Biochemist: The target is a YdeI/OmpD-associated family protein from an unclassified Chryseobacterium.

Its sequence, possibly a single domain, is: GVTLKKAAPTKTEIAVPDEFQNVLDLNKKALDIFQNASPSFRKEYINWIMEAKTETTRNKRMEQAIEWISEGKGRNWKYEKKK

The starting antibody Fv, numbered sequentially along each heavy (HC) and light (LC) chain, is: VH: EVKLHQSGAELVNPGASVKISCKAPGYGYISLPIEWVKQRPGHGLEWIGEIKTRSGKTNYNEKFKDKATFTADTSSNTAYMQLSSLTSDDSAVYYCAKSAPVYWGQGTTVTVSS VL: DIELTQSPSSMYASLGERVTITCKASQDISKFLNWFQQKPGKSPKTLIYHASKLFDGVPSRFSGSGSGQDYSLIISSLEFEDMGIYYCLQYYDTPWTFGGGTKLELK

The predicted pose of the binder on its target:
């Protein structure tokens, strides 16, 4: 087998925006969970944050993302816990 | 540009309680927990604990678990720390801070009279 | 608890001098370390976060480096306004802990 570059993102991953990476770097638990999560977990958060129309909404989405990621929750966790 | 605004200085009697407020403008900029820190000469800086303001979840330094109580009011963007059963050892400057701490409040001086 | 040992505890330096302050952790803290400055009677001012990232608005003469247990704050050319006390802080594991501080004074 070929050993590939370990730090390089896969072709199915999108780059983490610098603003979001900086916020992650300030929250060890969120950073650890985010880095070890599936590509789809990361993509859903990144897309949600990047879709914000205003800086205020983008900041609120980053705030919410850090909170949910720290708890191990995906972007759509509320819709996944129906009873 | 994130500013944390703390309540004013307190002069209090031994055995009393005090409640310090920490207001953060626009919770959309402060997604990380609010940290509380004690500073006094000869003892350096000590982390008291933190509160995740949306969930209300707290994490206390074991040293302060019987001294400090954290609450938050999301409608007013304000976190609170109550210090109970005050003694002269509680005389200090208390800071709130955000983000591991990175954004600091201006500090609240508590003086416990003898 | 993770202990942070700062060196030196105090120092004198001249304007324009390169200043290095160190912070050693009792265990690997994986760059979860911040540097802040505090002037007498003032609140702390963050300089560096995540070991090496310059906080917004902080002059570029400040830099941070390190990994594992060993971290440094560097002022490339000391300015008059840089007098004060410098602290490191780890946020790798609770309780968060602080270094003992380094008092920087002009000669």
């Amino acid at each position: 087998g070929v050993t590939l570059k370990k730090a390089a993102p896969t072709k199915t991953e999108i780059a983490v925006p610098d603003e979001f990476q900086n916020v992650l770097d300030l929250n060890k638990k969120a950073l650890d969970i985010f880095q070890n999560a599936s590509p789809s977990f990361r993509k859903e958060y990144i897309n949600w944050i990047m879709e914000a129309k205003t800086e205020t909404t983008r900041n609120k989405r980053m705030e919410q993302a850090i909170e949910w990621i720290s708890e191990g929750k995906g972007r759509n966790w509320k819709y996944e816990k129906k009873k | 540009e994130v500013k944390l605004h703390q309540s004013g200085a307190e002069l209090v009697n031994p055995g009393a309680s005090v409640k310090i407020s920490c207001k953060a403008p626009g919770y959309g900029y402060i997604s990380l927990p609010i940290e509380w820190v004690k500073q006094r000469p000869g003892h350096g800086l000590e982390w008291i604990g933190e509160i995740k303001t949306r969930s209300g979840k707290t994490n206390y330094n074991e040293k302060f678990k019987d001294k400090a109580t954290f609450t938050a009011d999301t409608s007013s963007n304000t976190a609170y720390m109550q210090l109970s059963s005050l003694t002269s050892d509680d005389s200090a400057v208390y800071y709130c801070a955000k983000s591991a701490p990175v954004y600091w409040g201006q500090g609240t001086t508590v003086t416990v009279s003898s | 608890d993770i202990e942070l040992t700062q060196s030196p505890s105090s120092m004198y330096a001249s304007l324009g001098e390169r200043v290095t302050i160190t912070c050693k952790a009792s265990q690997d803290i994986s760059k979860f370390l911040n540097w802040f400055q505090q002037k007498p009677g003032k609140s702390p001012k963050t300089l560096i976060y995540h070991a090496s990232k310059l906080f917004d608005g902080v002059p570029s003469r400040f830099s941070g480096s390190g990994s594992g247990q060993d971290y440094s704050l560097i002022i490339s050319s000391l300015e008059f306004e840089d007098m004060g006390i410098y602290y490191c802080l780890q946020y790798y594991d609770t309780p968060w802990t602080f270094g003992g501080g380094t008092k920087l004074e002009l000669k």

Structural biologist: All structures and binding changes here are computed predictions, not measurements.

Biochemist: What happens with HC Tyr29Arg, Ser99Thr and Ala100Gly plus LC Tyr49Leu?

Structural biologist: The combination is predicted to be harmful. HC Ala100 and LC Tyr49 originally rest against target Leu26, so shrinking them may uncover that hydrophobic side chain. The variant cannot be placed reliably, however, and no single mutation can be blamed.

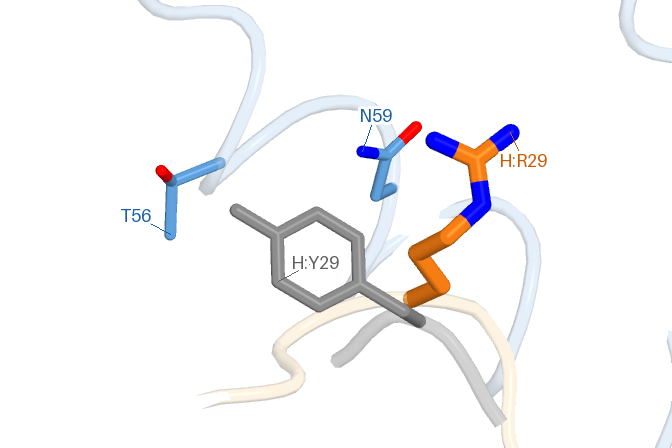
HC Tyr29Arg overlaid on the earlier pose near target Thr56 and Asn59, with the old side chain gray, the new orange and the target blue. Throughout, dashed lines are the polar contacts of just the one model drawn; a bond that most other predictions lack is treated as absent in the text.

Biochemist: And HC Tyr29Phe alone?

Structural biologist: That is predicted to be harmless, with no gain, so it is not kept. Tyrosine only grazes target Asn59 and Glu63, and phenylalanine finds no consistent contact.

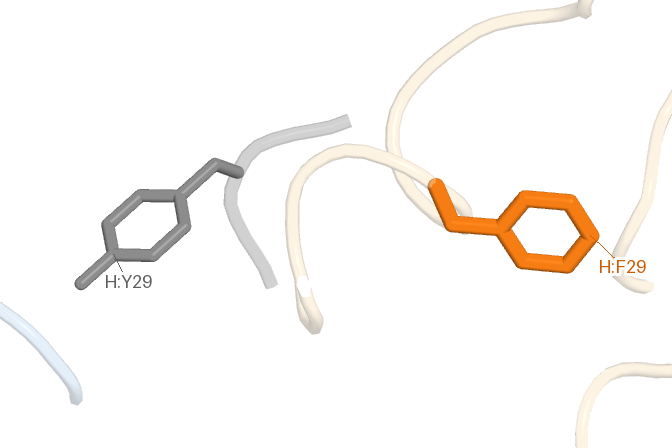
HC Tyr29Phe, with the old binder overlaid on the new pose.

Biochemist: What about HC Tyr29Trp and Arg54Leu with LC Phe32Arg?

Structural biologist: Together they are predicted to be damaging, and the pose is uncertain. Leucine cannot keep HC Arg54's salt bridges to target Glu63 and Glu67, while LC Arg32 would put positive charge where a ring lay against target Lys28 and Leu31. Either could contribute.

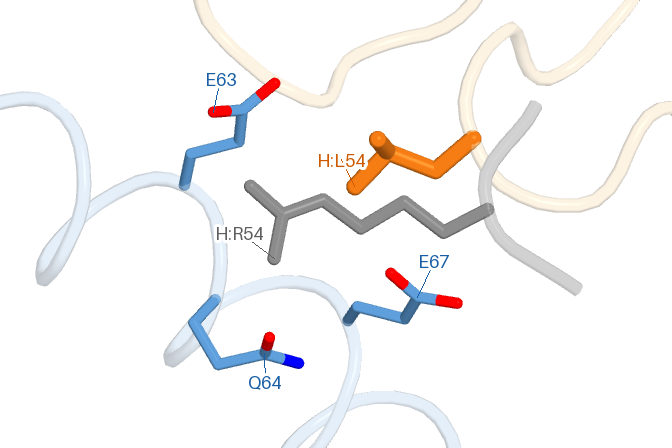
HC Arg54Leu with target Glu63, Gln64 and Glu67.

Biochemist: How does HC Ser99Trp fare with LC Phe32Ala and Tyr49Leu?

Structural biologist: This trial is predicted to be harmful. It removes aromatic rings from target Leu26, Lys28 and Leu31, and tryptophan may crowd the spot where serine brushes Leu26. Without a dependable pose, that remains inference.

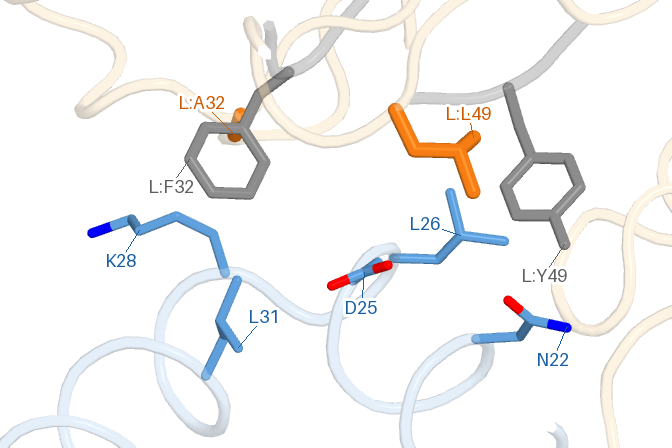
LC Phe32Ala and Tyr49Leu with target Asn22, Asp25, Leu26, Lys28 and Leu31.

Biochemist: What does HC Tyr27Val do?

Structural biologist: It is predicted to be tolerated, leaving things about level. Tyrosine has no stable contact, whereas valine skims target Thr56, and HC Ser31 gains a hydrogen bond to target Glu63. The starting design stays.

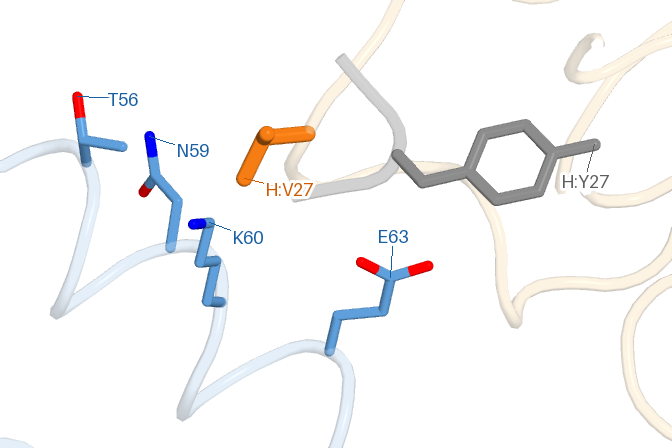
HC Tyr27Val with target Thr56, Asn59, Lys60 and Glu63.

Biochemist: And HC Gly28Glu?

Structural biologist: The predicted effect is neutral, so glycine stays. Faint contacts with target Asn59, Lys60 and Glu63 give way to a backbone hydrogen bond to Asn59, and the added charge forms no salt bridge.

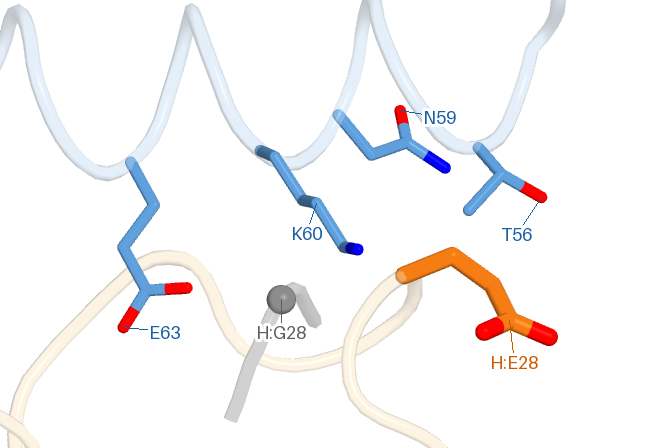
HC Gly28Glu with target Thr56, Asn59, Lys60 and Glu63.

Biochemist: What about LC Lys53His?

Structural biologist: That mutation is predicted to be damaging. Lysine hydrogen-bonds to target Asn22 and forms a salt bridge with Asp25. Histidine, shorter and mostly uncharged, probably cannot do both, though its placement is unresolved.

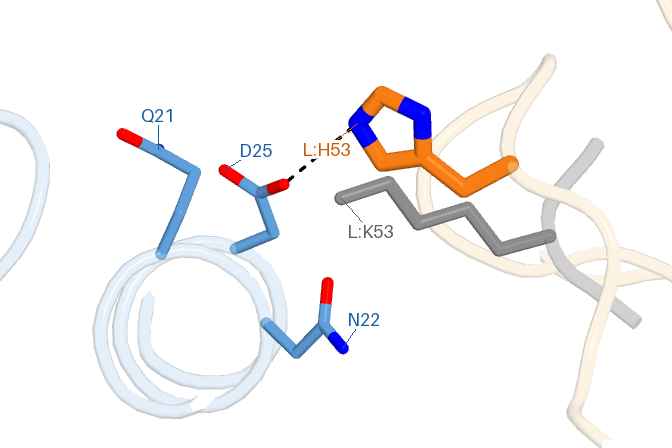
LC Lys53His with target Gln21, Asn22 and Asp25.

Biochemist: And LC Phe32Ile?

Structural biologist: It is predicted to be harmful. No trustworthy pose emerges, but hydrophobicity alone seems insufficient: a flat ring may cover target Leu31 and the aliphatic stem of Lys28 better than a branched side chain.

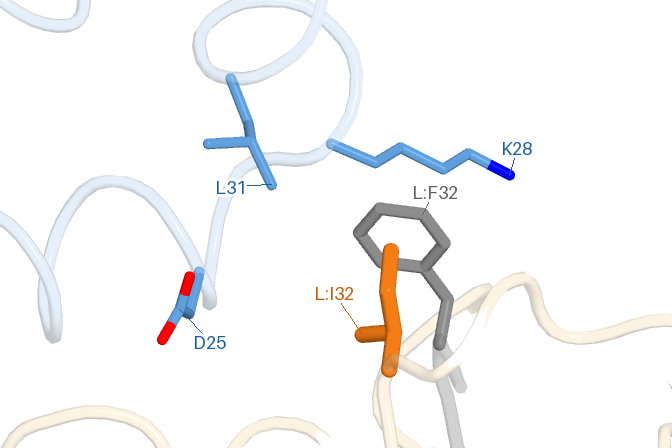
LC Phe32Ile with target Asp25, Lys28 and Leu31.

Biochemist: What comes of HC Tyr27Val, Ser31Gly and Leu32Gly with LC His50Arg?

Structural biologist: This set is predicted to be advantageous and becomes the working design. LC Arg50 keeps histidine's contact with target Asp25 and adds a salt bridge, while HC Val27 settles against target Thr56. The glycines trade packing on target Glu63 and Ile66 for light contacts around Asn27 and Glu63.

Their small size may let the loops resettle, since HC Ile30 now meets target Val23 and HC Lys52 reaches target Glu67 and Ser70. The credit belongs to the whole set.

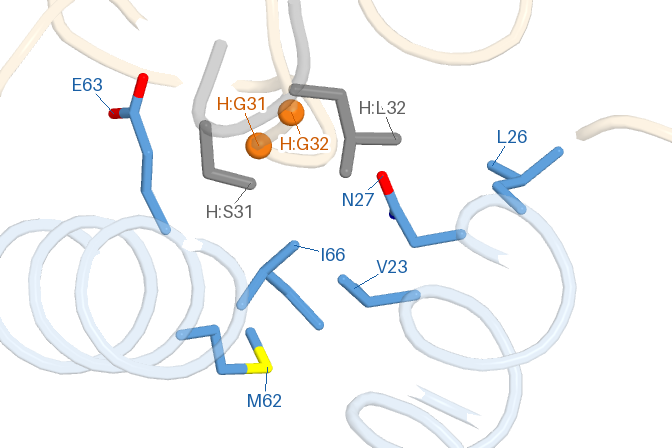
HC Ser31Gly and Leu32Gly with target Val23, Asn27, Glu63 and Ile66.

Biochemist: From there, what about HC Lys52Tyr, Arg54Ser and Val102Ala?

Structural biologist: They are predicted to be helpful, and all carry forward. Salt bridges from HC Lys52 to target Glu71 and HC Arg54 to target Glu63 disappear, along with several neighboring contacts. HC Tyr52 touches only lightly, HC Ser54 hydrogen-bonds to target Glu67, and HC Ala102 stays on target Leu26. LC Tyr49 gains packing against target Asp25, but the contacts do not readily explain the improvement.

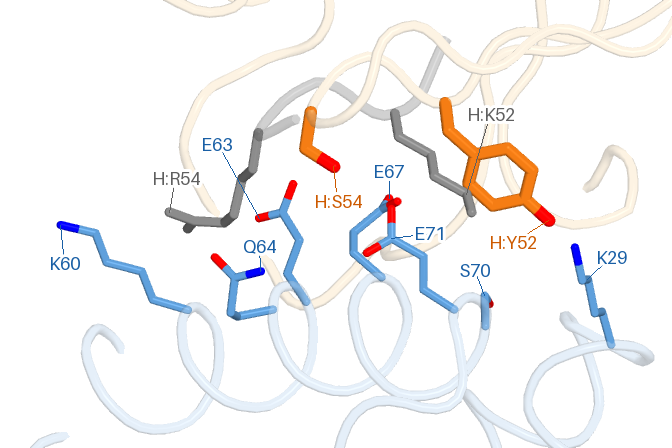
HC Arg54Ser and Lys52Tyr with target Lys29, Glu63, Glu67, Ser70 and Glu71.

Biochemist: How does LC Tyr91His fare?

Structural biologist: It is predicted to be damaging. Histidine still lies against target Leu26 but loses the hydrogen bond to the Asp25 backbone, presumably because it lacks tyrosine's reach.

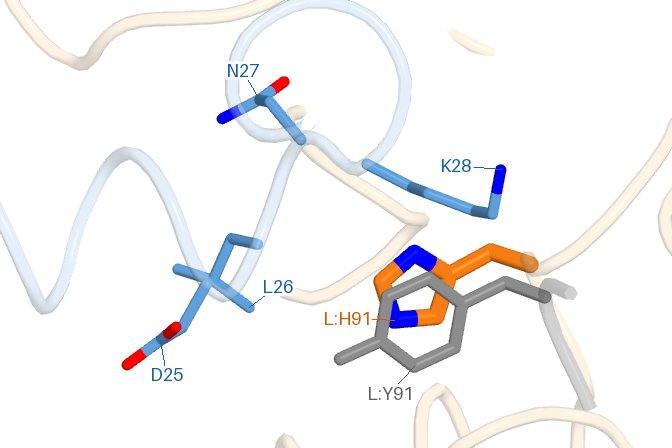
LC Tyr91His with target Asp25, Leu26, Asn27 and Lys28.

Biochemist: And HC Tyr29Trp, Ser99Ala and Ala100Gly with LC Tyr49Asp?

Structural biologist: These are predicted to be very harmful. LC Tyr49 covers target Asn22, Asp25 and Leu26, whereas aspartate meets Lys28 in a shifted pose. HC Gly100 scarcely reaches target Leu26, LC Phe32 loses its packing, and HC Ser54 loses its hydrogen bond. Repulsion between the new aspartate and target Asp25 may contribute.

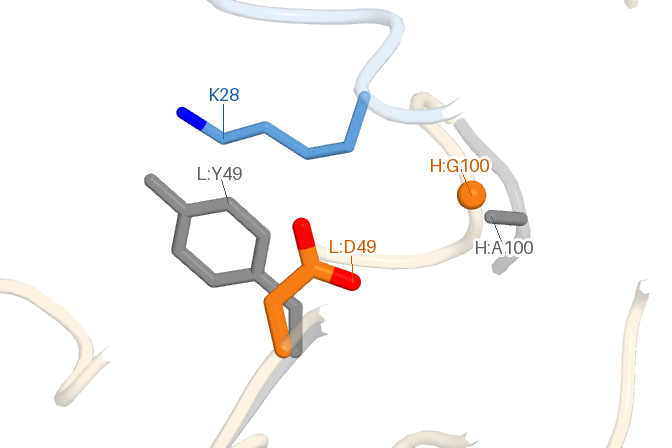
LC Tyr49Asp and HC Ala100Gly near target Lys28, with the old binder overlaid on the new pose.

Biochemist: What about HC Ser99Ala with LC Tyr49Glu and Tyr91Val?

Structural biologist: That trial is predicted to be severely damaging, with no reliable pose. All three original residues contact target Leu26, and the tyrosines also hydrogen-bond to target Asn22 and the Asp25 backbone. Losing both rings while adding negative charge plausibly dismantles this patch.

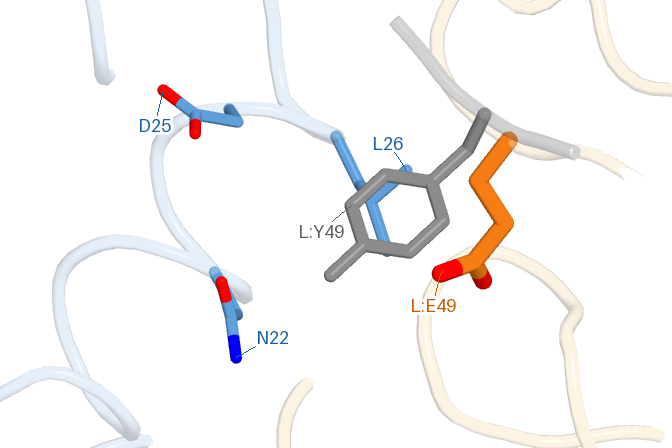
LC Tyr49Glu with target Asn22, Asp25 and Leu26.

Biochemist: And HC Tyr29Phe and Tyr52Gln with LC Trp96Leu?

Structural biologist: They are predicted to be tolerated without benefit, so the working design stands. HC Gln52 replaces glancing contacts with a hydrogen bond to target Glu67, and HC residue 29 brushes target Glu63 instead of Asn59. Neither side chain at LC position 96 steadily engages the target.

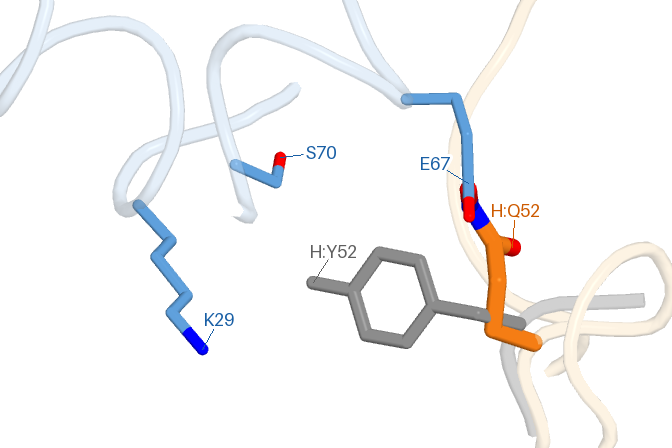
HC Tyr52Gln with target Lys29, Glu67 and Ser70.

Biochemist: What happens with HC Tyr29Phe plus LC Phe32Leu and Tyr92Arg?

Structural biologist: The combination is predicted to be strongly harmful. LC Phe32 and Tyr92 both lie against target Lys28, with Tyr92 adding a backbone hydrogen bond. The new pose is uncertain, but lost aromatic surface and an arginine beside that lysine are plausible causes.

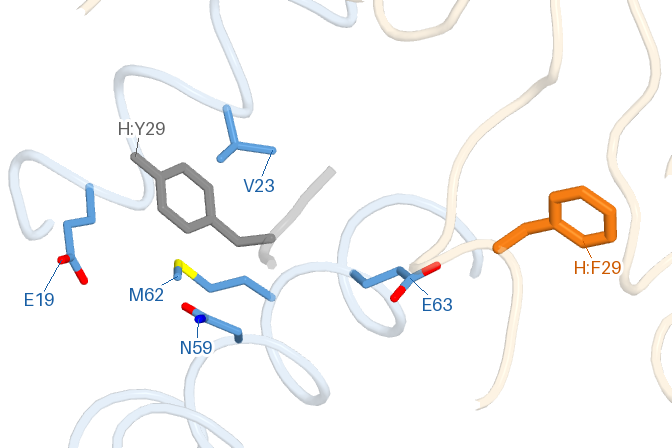
HC Tyr29Phe overlaid on the earlier pose near target Val23, Asn59, Met62 and Glu63.

Biochemist: And HC Tyr29Phe alone in this working design?

Structural biologist: Here it is predicted to be highly advantageous, and it is kept. The ring merely trades a faint contact with target Asn59 for one with Glu63. Elsewhere, HC Gly28 gains a backbone hydrogen bond to target Glu63, and HC Ala100 bonds backbone to backbone with target Leu26.

Dropping the hydroxyl may help the now glycine-rich loop settle, which would fit its neutral effect in the starting design. Its companion mutations in the two preceding trials apparently cancel or overwhelm the benefit.

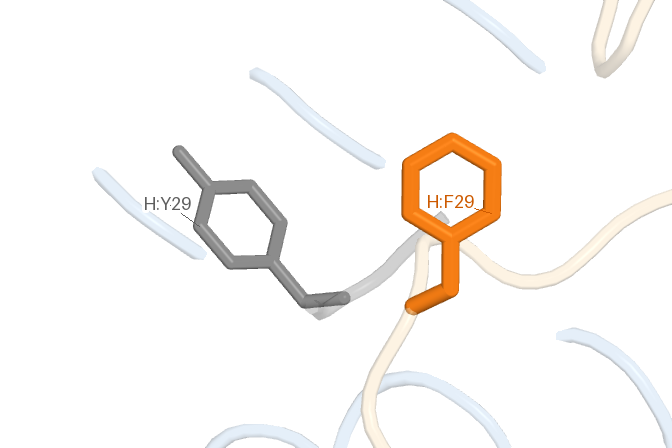
HC Tyr29Phe, with the previous binder superimposed on the new pose.

Biochemist: Which design comes out best overall?

Structural biologist: This one, predicted to bind far better than the start, with a confidently modelled interface. It carries HC Tyr27Val, Tyr29Phe, Ser31Gly, Leu32Gly, Lys52Tyr, Arg54Ser and Val102Ala, plus LC His50Arg.

Its sequence is: VH: EVKLHQSGAELVNPGASVKISCKAPGVGFIGGPIEWVKQRPGHGLEWIGEIYTSSGKTNYNEKFKDKATFTADTSSNTAYMQLSSLTSDDSAVYYCAKSAPAYWGQGTTVTVSS VL: DIELTQSPSSMYASLGERVTITCKASQDISKFLNWFQQKPGKSPKTLIYRASKLFDGVPSRFSGSGSGQDYSLIISSLEFEDMGIYYCLQYYDTPWTFGGGTKLELK

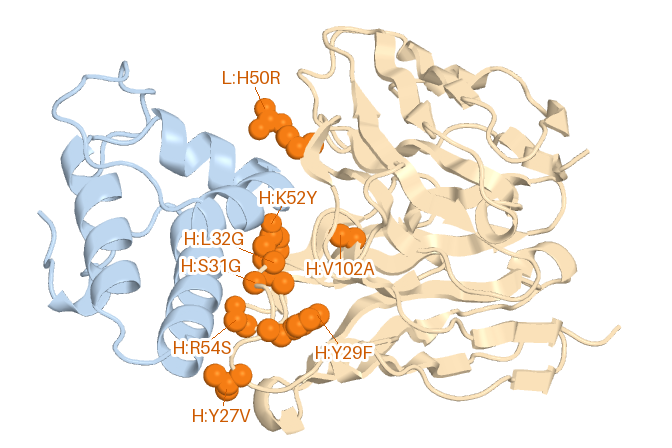
The final complex, with the target pale blue, the binder pale orange and side chains that differ from the start as orange spheres.

Biochemist: So what does this target want from a binder?

Structural biologist: The predictions favor enclosing target Leu26 with hydrogen-bonding aromatics, LC Tyr49 and Tyr91, and small residues, HC Ser99 and Ala100. They favor long, positive side chains at LC positions 50 and 53 for target Asp25, and rings at LC positions 32 and 92 against target Lys28.

Toward target Glu63 and Glu67, hydrogen bonds can serve without salt bridges. The preferred arrangement pairs HC Ser54 with a glycine-rich loop carrying HC Val27 and Phe29, though much of that evidence comes from combined mutations.

The predictions argue against histidine at LC position 53 or 91 and isoleucine at LC position 32, each harmful alone. Every combination replacing LC Phe32 or Tyr49 also fares worse, with large losses in those that put an acidic residue at LC position 49, beside target Asp25.